Student: The target is a DUF222 domain-containing protein from uncultured Jatrophihabitans sp., possibly just one domain of it: MSDTLVAGHALGLLAAAHTLLDDLLTVDRTGDTDDEVLAVLRETERLRRRLDAVDYRGIHEAERRGLPHAHGCKTTGRLLEQMLRVNSTTAHDRVKAAAAAGPRTGLTGEALGPVFPHVAAGQAQGVV

The starting design is a 79-residue minibinder: MTEEDKEVLKIMKEDFKELIKLKDEEGLDKDEAKDFAKMMFKIVLGPLVFGDSSYRESSIEAKKVRREQIKKIKKRAKR

Modelled complex:
């Protein structure tokens, strides 16, 4: 049942992540040591950085499918602005970051690695 | 310099090599290469400058320009 999750079940994975976040928001932290408090801050930042790598995959998939045009948007950045209600600068930068550190597809449809594969790996692990 | 700082610098160094290789192999023009380099700096160094990444919110560059403009206005008002 849970082991039937496949690559195409991203929403299921995000739902599970949201459940874990609910738990993080309710767990009693008053017993944490100072070192644990600092470690949680570090791990929270690491998760935040890893979400950028997830975002690059979503942006790549939207572009590959032509979803901006399908939704009446001239560019991917405009689609993000409209759909996510983020400002133009933020949306534009997310698309540029995805172009730099996200997956790419070659002219013949072959998978290409990111322009910056080491930044991409770092973001996937939350180091960068 | 921390171990984390050393790892970040290594990541940047290796990916500058990848950018140069891409420019040579793919015919990436100078402006495109500069744009990629700028984005690498935003990704890697943005959190260090503002404690947050510029691409997740308003551009750090736009914020810096606005801050400098506000400083100039305050100076003129005090005269």
């Amino acid at each position: 049942m849970s082991d039937t999750l496949v690559a195409g079940h991203a929403l299921g994975l995000l739902a599970a992540a949201h459940t874990l976040l609910d738990d993080l928001l309710t767990v009693d932290r008053t017993g944490d040591t100072d070192d644990e408090v600092l470690a949680v801050l570090r791990e929270t930042e690491r998760l935040r950085r890893r979400l950028d790598a997830v975002d690059y995959r979503g942006i790549h998939e939207a572009e590959r499918r032509g979803l901006p045009h399908a939704h009446g948007c001239k560019t991917t950045g405009r689609l993000l602005e409209q759909m996510l209600r983020v400002n133009s600068t933020t949306a534009h930068d997310r698309v540029k970051a995805a172009a730099a550190a996200g997956p790419r597809t070659g002219l013949t449809g072959e998978a290409l690695g990111p322009v910056f594969p080491h930044v991409a790996a770092g973001q996937a692990q939350g180091v960068v | 310099m921390t171990e984390e700082d050393k790892e970040v610098l290594k990541i940047m160094k290796e990916d500058f090599k990848e950018l140069i290789k891409l420019k040579d192999e793919e015919g990436l023009d100078k402006d495109e290469a500069k744009d990629f380099a700028k984005m690498m700096f935003k990704i890697v160094l943005g959190p260090l400058v503002f404690g947050d990444s510029s691409y997740r919110e308003s551009s750090i560059e736009a914020k810096k320009v606005r801050r400098e403009q506000i400083k100039k206005i305050k100076k003129r008002a005090k005269r």

How does it sit?

Tutor: Every structure and outcome here is computed, and none is measured. The binder's first helix lays Ile11, Glu14, Asp15, Glu18, Leu19 and Leu22 along target residues Val115 to Val119. Asp15 hydrogen-bonds to target His118 and to the backbone of His118 and Val119. From the second helix, Phe36, Met39, Met40, Ile43 and Val44 cover a mostly nonpolar target surface including Ala97, Ala100, Phe116, Val119 and Val128. Binder Lys42 and Arg56 form salt bridges with target Asp93 and Asp52, respectively.

Student: In the first trial, do Phe36 to Ala and Tyr55 to Phe make the association less stable?

Tutor: Yes, it is predicted to be less stable. In the second helix, Phe36 spans target Ala100, Val115 and Phe116, whereas alanine reaches only Phe116. Binder loop residue 55 loses target Asp52 and Asp93, and the pose shifts. Either loss could matter. The starting design remains the parent, the best so far on which each trial builds.

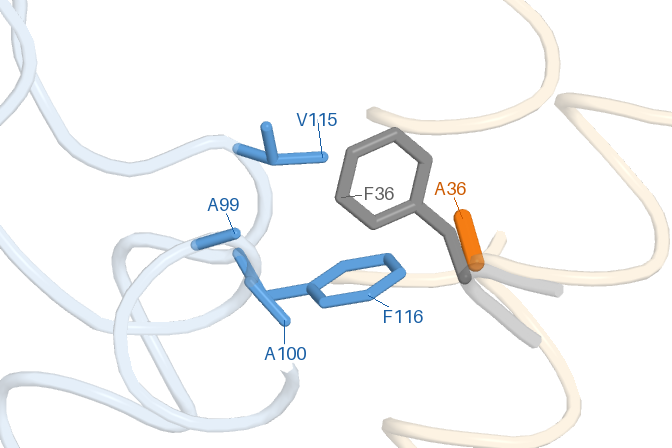
Phe36 to Ala near target Ala100, Val115 and Phe116, with the old side chain gray, the new one orange and target residues blue. Throughout, dashed lines are the polar contacts of just the one model drawn; only those that persist from model to model count as bonds in the text.

Student: Would Val44 to Phe with Tyr55 to His make the binder better?

Tutor: Probably not; it looks worse. Phe44 adds target Val119 to the existing Val128 contact, but His55 loses both target aspartates. The pose moves, and binder Ile43 leaves target Gln123. Both trials replacing Tyr55 fare worse, though neither isolates it.

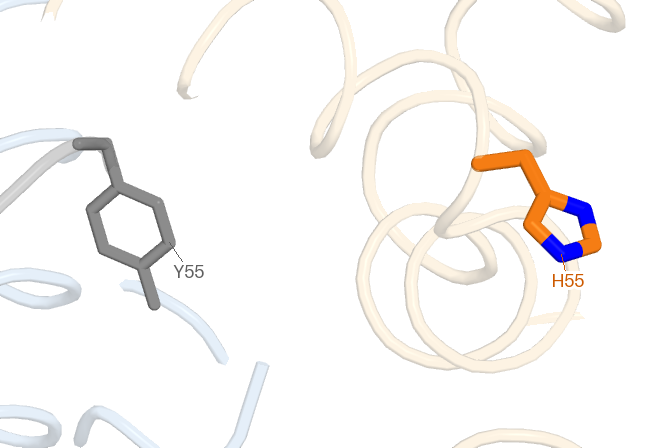
Tyr55 to His, with the old binder laid onto the new pose and no target residue close enough to draw.

Student: What is the verdict on Glu14 to Lys, Met40 to Leu and Pro47 to Ala: tighter, looser or the same?

Tutor: Tighter, by prediction, so this becomes the parent. Lys14 still lies against target His118, and Leu40 against Phe116. Ala47 reaches target Val128, which proline does not steadily touch, although binder Asp15 and Ile43 lose some packing. Removing proline may also steady the second helix, but no single substitution can take the credit.

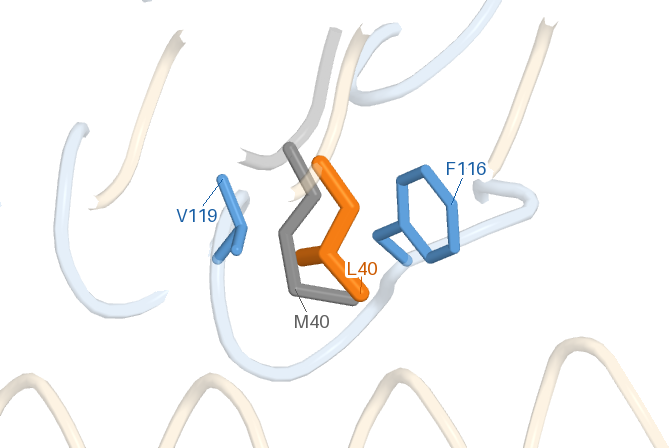
Met40 to Leu beside target Phe116 and Val119.

Student: Do Val49 to Pro and Arg56 to Glu leave binding unchanged?

Tutor: No, predicted binding goes up, and both are carried forward. Neither new loop residue touches the target steadily, and the salt bridge to target Asp52 disappears. Proline might stiffen the loop, but the contacts do not explain the gain.

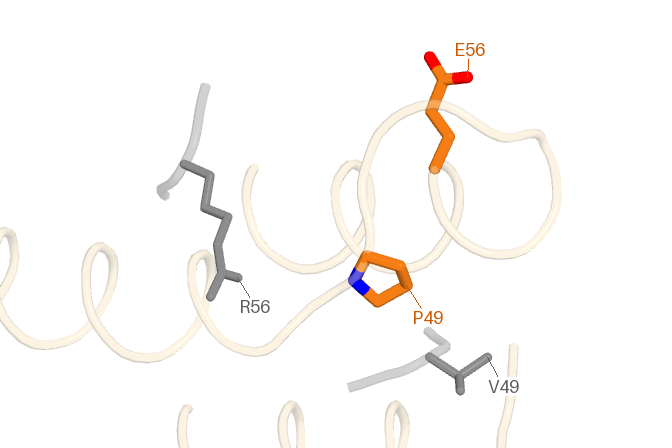
Arg56 to Glu and Val49 to Pro, with the old binder laid onto the new pose and no target residue near enough to show.

Student: Can you tell me whether Leu19 to Ala with Phe36 to Leu makes a weaker binder?

Tutor: Yes, a much weaker one is predicted. Ala19 still touches target Phe116, and Leu36 keeps the old partners while adding Ala99. However, binder Glu18 loses target Pro117 and Ile43 loses Val119. Smaller side chains may bury Phe116 less fully even while touching it. The parent stays.

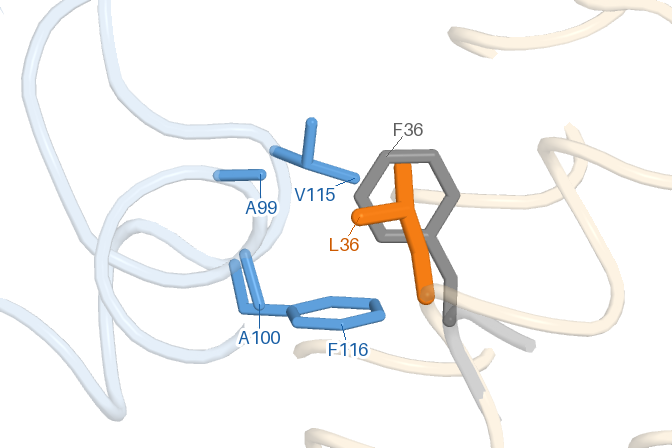
Phe36 to Leu beside target Ala99, Ala100, Val115 and Phe116.

Student: Do Ile11 to Tyr and Met39 to Trp destabilize the association?

Tutor: Yes, the modelled association is less stable. Tyr11 keeps target His118 but trades Val119 for Val128. Trp39 gives up target Lys96 and reaches Ala101, Phe116 and Val119, while binder Ile43 loses Val119. The bulky rings may disturb packing that suits slimmer side chains.

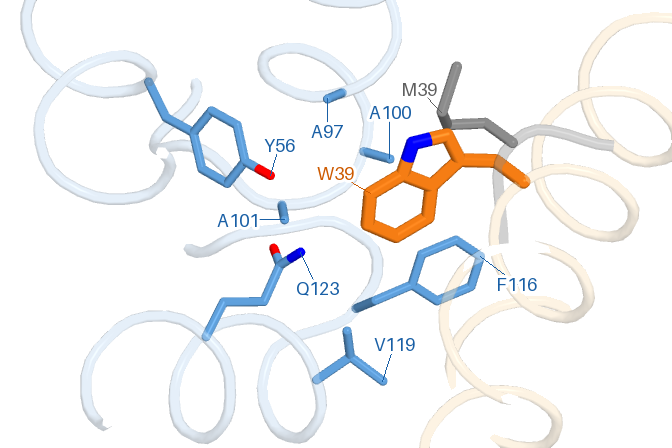
Met39 to Trp among target Ala97, Ala100, Ala101, Phe116 and Val119.

Student: Would Ile11 to Arg and Asp15 to Asn improve the binder?

Tutor: Probably not; it looks far worse, with no reliable placement on the target. In the parent, Ile11 packs against target His118 and Val119, where arginine would bring charge onto a largely nonpolar patch. Asparagine removes the charge from Asp15, which probably strengthens its hydrogen bonds. Either could be responsible.

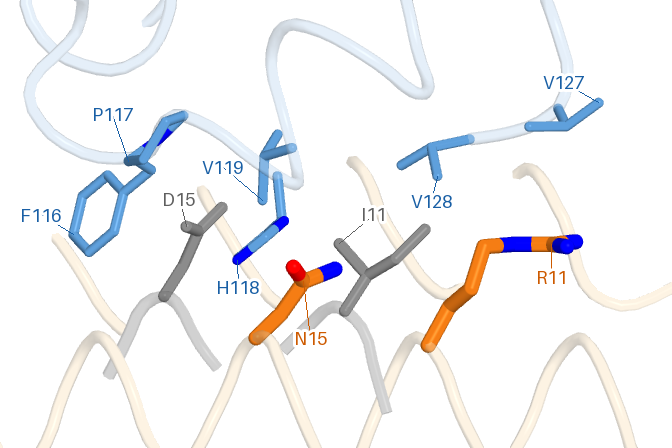
Asp15 to Asn and Ile11 to Arg near target Phe116, His118, Val119 and Val128.

Student: And Asp15 to Glu with Glu18 to Thr: tighter, looser or the same?

Tutor: Much looser, in the prediction. Glu15 keeps the bonds to the target backbone but loses the one to the His118 side chain. Thr18 only grazes target Val115 and Pro117, whereas Glu18 rests against Pro117. Length may matter at position 15 as well as charge, though the threonine could share the blame.

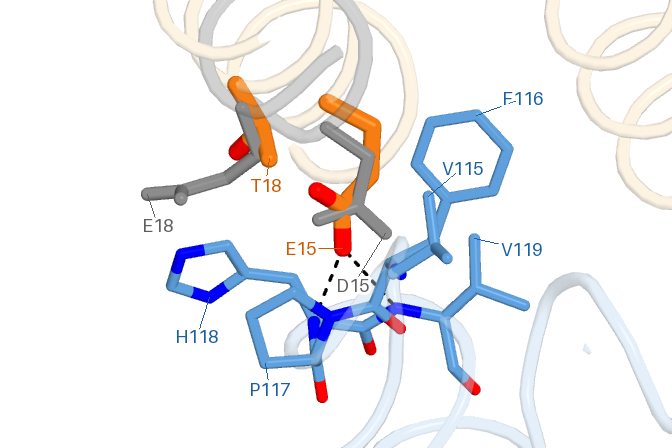
Asp15 to Glu and Glu18 to Thr along target Val115 to Val119.

Student: Is binding unchanged by Leu19 to Tyr and Ile43 to Val?

Tutor: No, computed binding falls sharply. Tyr19 touches target Val115 as well as Phe116, and the shorter Val43 exchanges Val119 for Ala97. Despite some new contacts nearby, binder Glu18, Leu22 and Met39 lose target Pro117, Val115 and Ala100, respectively. Tyrosine may be crowding its neighbours, or valine leaving a gap.

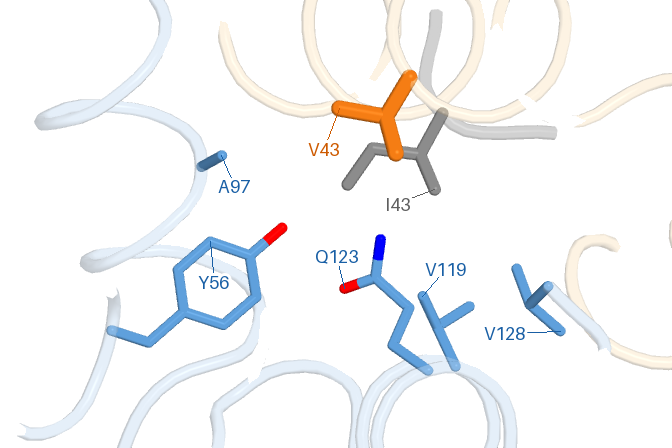
Ile43 to Val near target Ala97, Val119, Gln123 and Val128.

Student: I wonder whether Leu22 to Phe with Lys42 to Thr weakens the binder.

Tutor: Not weaker, just about equivalent by prediction, so the parent stays. Phe22 keeps target Val115. Thr42 gives up the salt bridge to target Asp93, while binder Ile43 regains Gln123. That bridge seems dispensable, unless the other changes offset its loss.

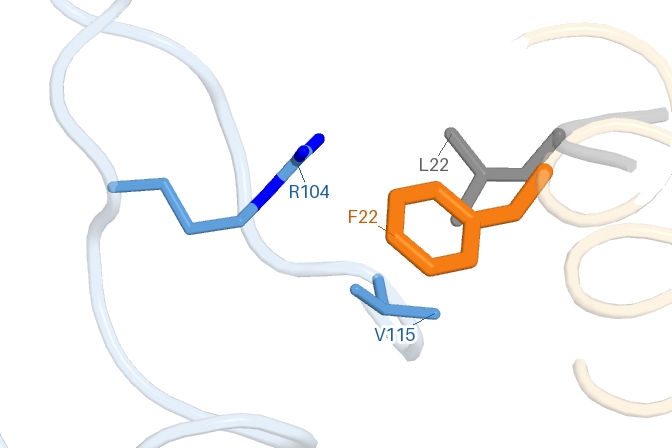
Leu22 to Phe beside target Arg104 and Val115.

Student: Do Met39 to Leu, Leu40 to His and Ile43 to Glu make the association less stable?

Tutor: Yes, far less stable is the prediction, and the pose becomes uncertain. In the parent, these second-helix residues cover target Lys96, Ala97, Ala100, Phe116 and Val119. Burying polar histidine and charged glutamate there would probably cost their hydration with little in return.

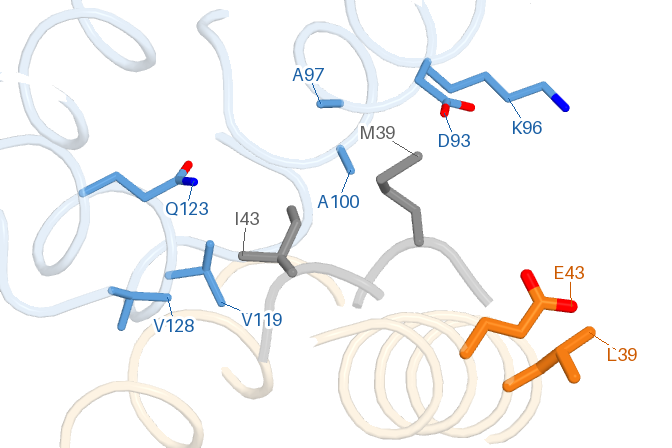
Met39 to Leu and Ile43 to Glu, with the variant laid onto the earlier design's pose, near target Lys96, Ala97, Ala100 and Val119.

Student: Would Asp15 to Lys with Leu19 to Met be an improvement?

Tutor: Probably not; it looks far worse, and no dependable pose emerges. Methionine is still nonpolar, like the leucine facing target Phe116. Lysine, however, cannot accept hydrogen bonds from the backbone of target His118 and Val119, so I suspect it more.

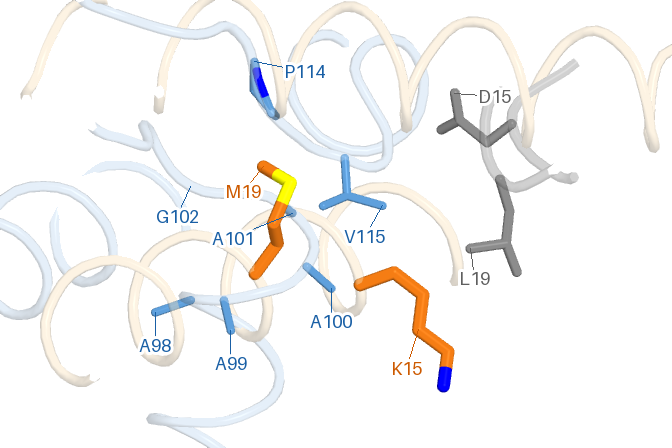
Asp15 to Lys and Leu19 to Met, with the variant laid onto the earlier design's pose, near target Ala98 to Gly102, Pro114 and Val115.

Student: Your verdict on Ile11 to Asn with Leu22 to Phe?

Tutor: Far looser, as modelled, again without a trustworthy pose. Phe22 appears tolerated alongside Thr42, which points toward Asn11. A small polar amide probably cannot replace isoleucine's packing against target His118 and Val119.

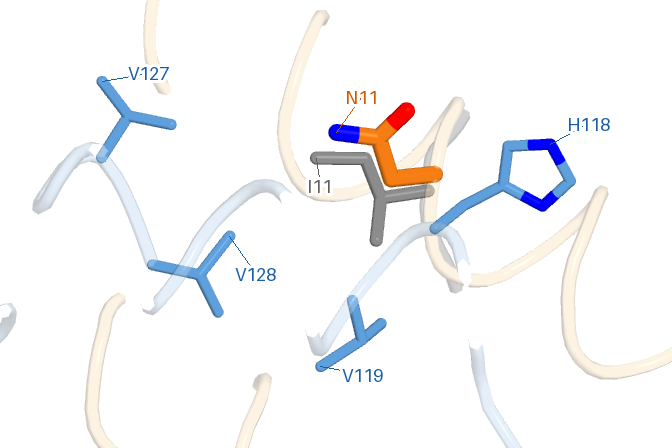
Ile11 to Asn near target His118, Val119, Val127 and Val128.

Student: Do Phe41 to Tyr and Val65 to Ile leave binding as it is?

Tutor: No, predicted binding rises, making this the new parent. These positions lie in the binder's second and third helices, and neither has steady target contact before or after. An effect on the binder's own fold is possible, but the interface offers no explanation.

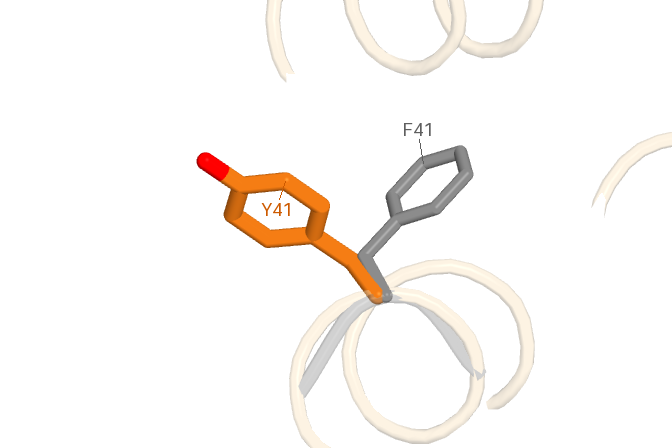
Phe41 to Tyr, with no target residue close enough to draw.

Student: Might Ile11 to Val with Ala47 to Val give a weaker binder?

Tutor: Yes, it is expected to be weaker. Val11 keeps target His118 and Val119, and Val47 adds target Arg49 to its Val128 contact. Valine may fill less space at position 11, or suit the helix less well than alanine at 47. The parent stays.

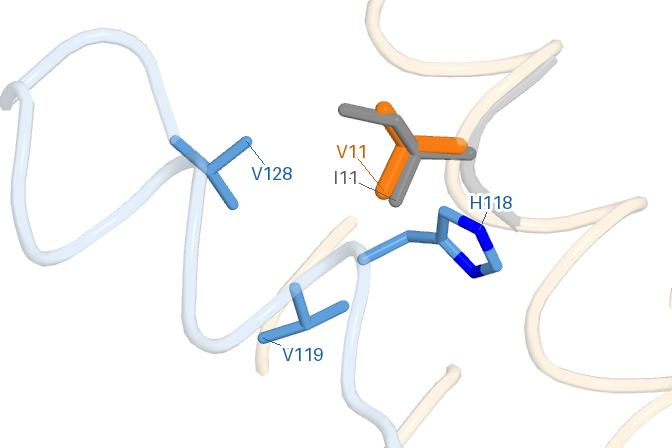
Ile11 to Val beside target His118, Val119 and Val128.

Student: Do Gly27 to Glu and Lys78 to Ala make the association less stable?

Tutor: Yes, predicted stability drops. Neither position touches the target steadily, before or after, so contacts cannot account for it. Glycine may permit a turn in the loop between the first two helices that glutamate resists, while Lys78 lies near the end of the third helix.

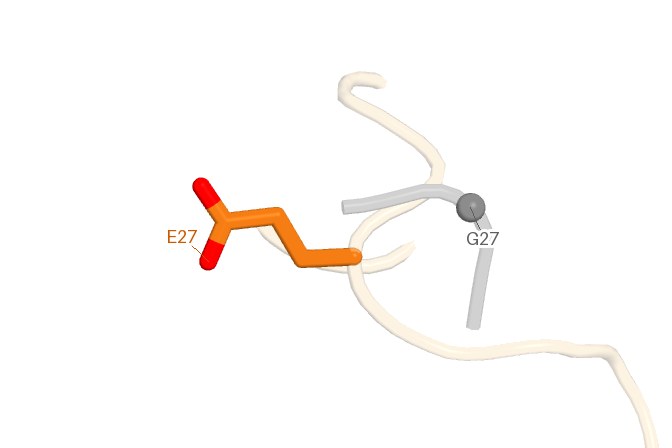
Gly27 to Glu, with the old binder laid onto the new pose and no target residue near enough to show.

Student: Which design is best overall, and what does this target want?

Tutor: The best carries Glu14 to Lys, Met40 to Leu, Pro47 to Ala, Val49 to Pro, Arg56 to Glu, Phe41 to Tyr and Val65 to Ile. It is predicted to be far better than the start, with a confidently modelled interface: MTEEDKEVLKIMKKDFKELIKLKDEEGLDKDEAKDFAKMLYKIVLGALPFGDSSYEESSIEAKKIRREQIKKIKKRAKR

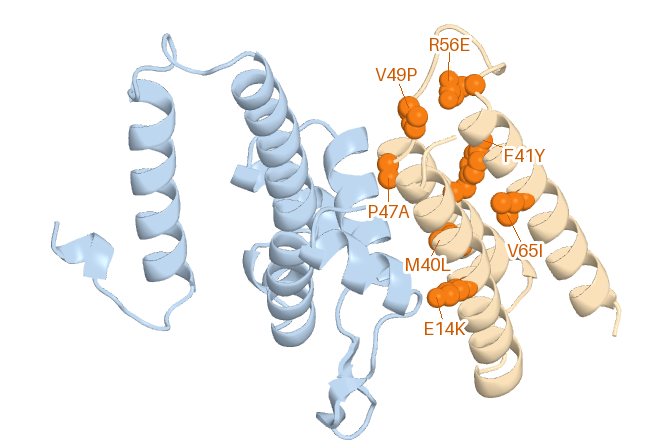
The final complex, with the target pale blue, the binder pale orange and side chains that differ from the start as orange spheres.

Tutor: The predictions favor aspartate at binder position 15, hydrogen-bonded to target His118 and the backbone of His118 and Val119, with Glu18 against target Pro117. Around these they favor fitted nonpolar side chains: Ile11 and Ile43 on target Val119; Leu19, Phe36 and Leu40 around Phe116; Met39 over Ala97 and Ala100; and a small Ala47 by Val128. Binder position 22 seems to accept leucine or phenylalanine, and the salt bridges to target Asp52 and Asp93 look optional.

Because the substitutions come in groups, each individual preference is an inference. Together, the predictions argue against replacing Asp15, putting polar or charged residues at 11, 40 or 43, shrinking Phe36, or resizing 11, 19, 39 and 43 merely to reach more target residues.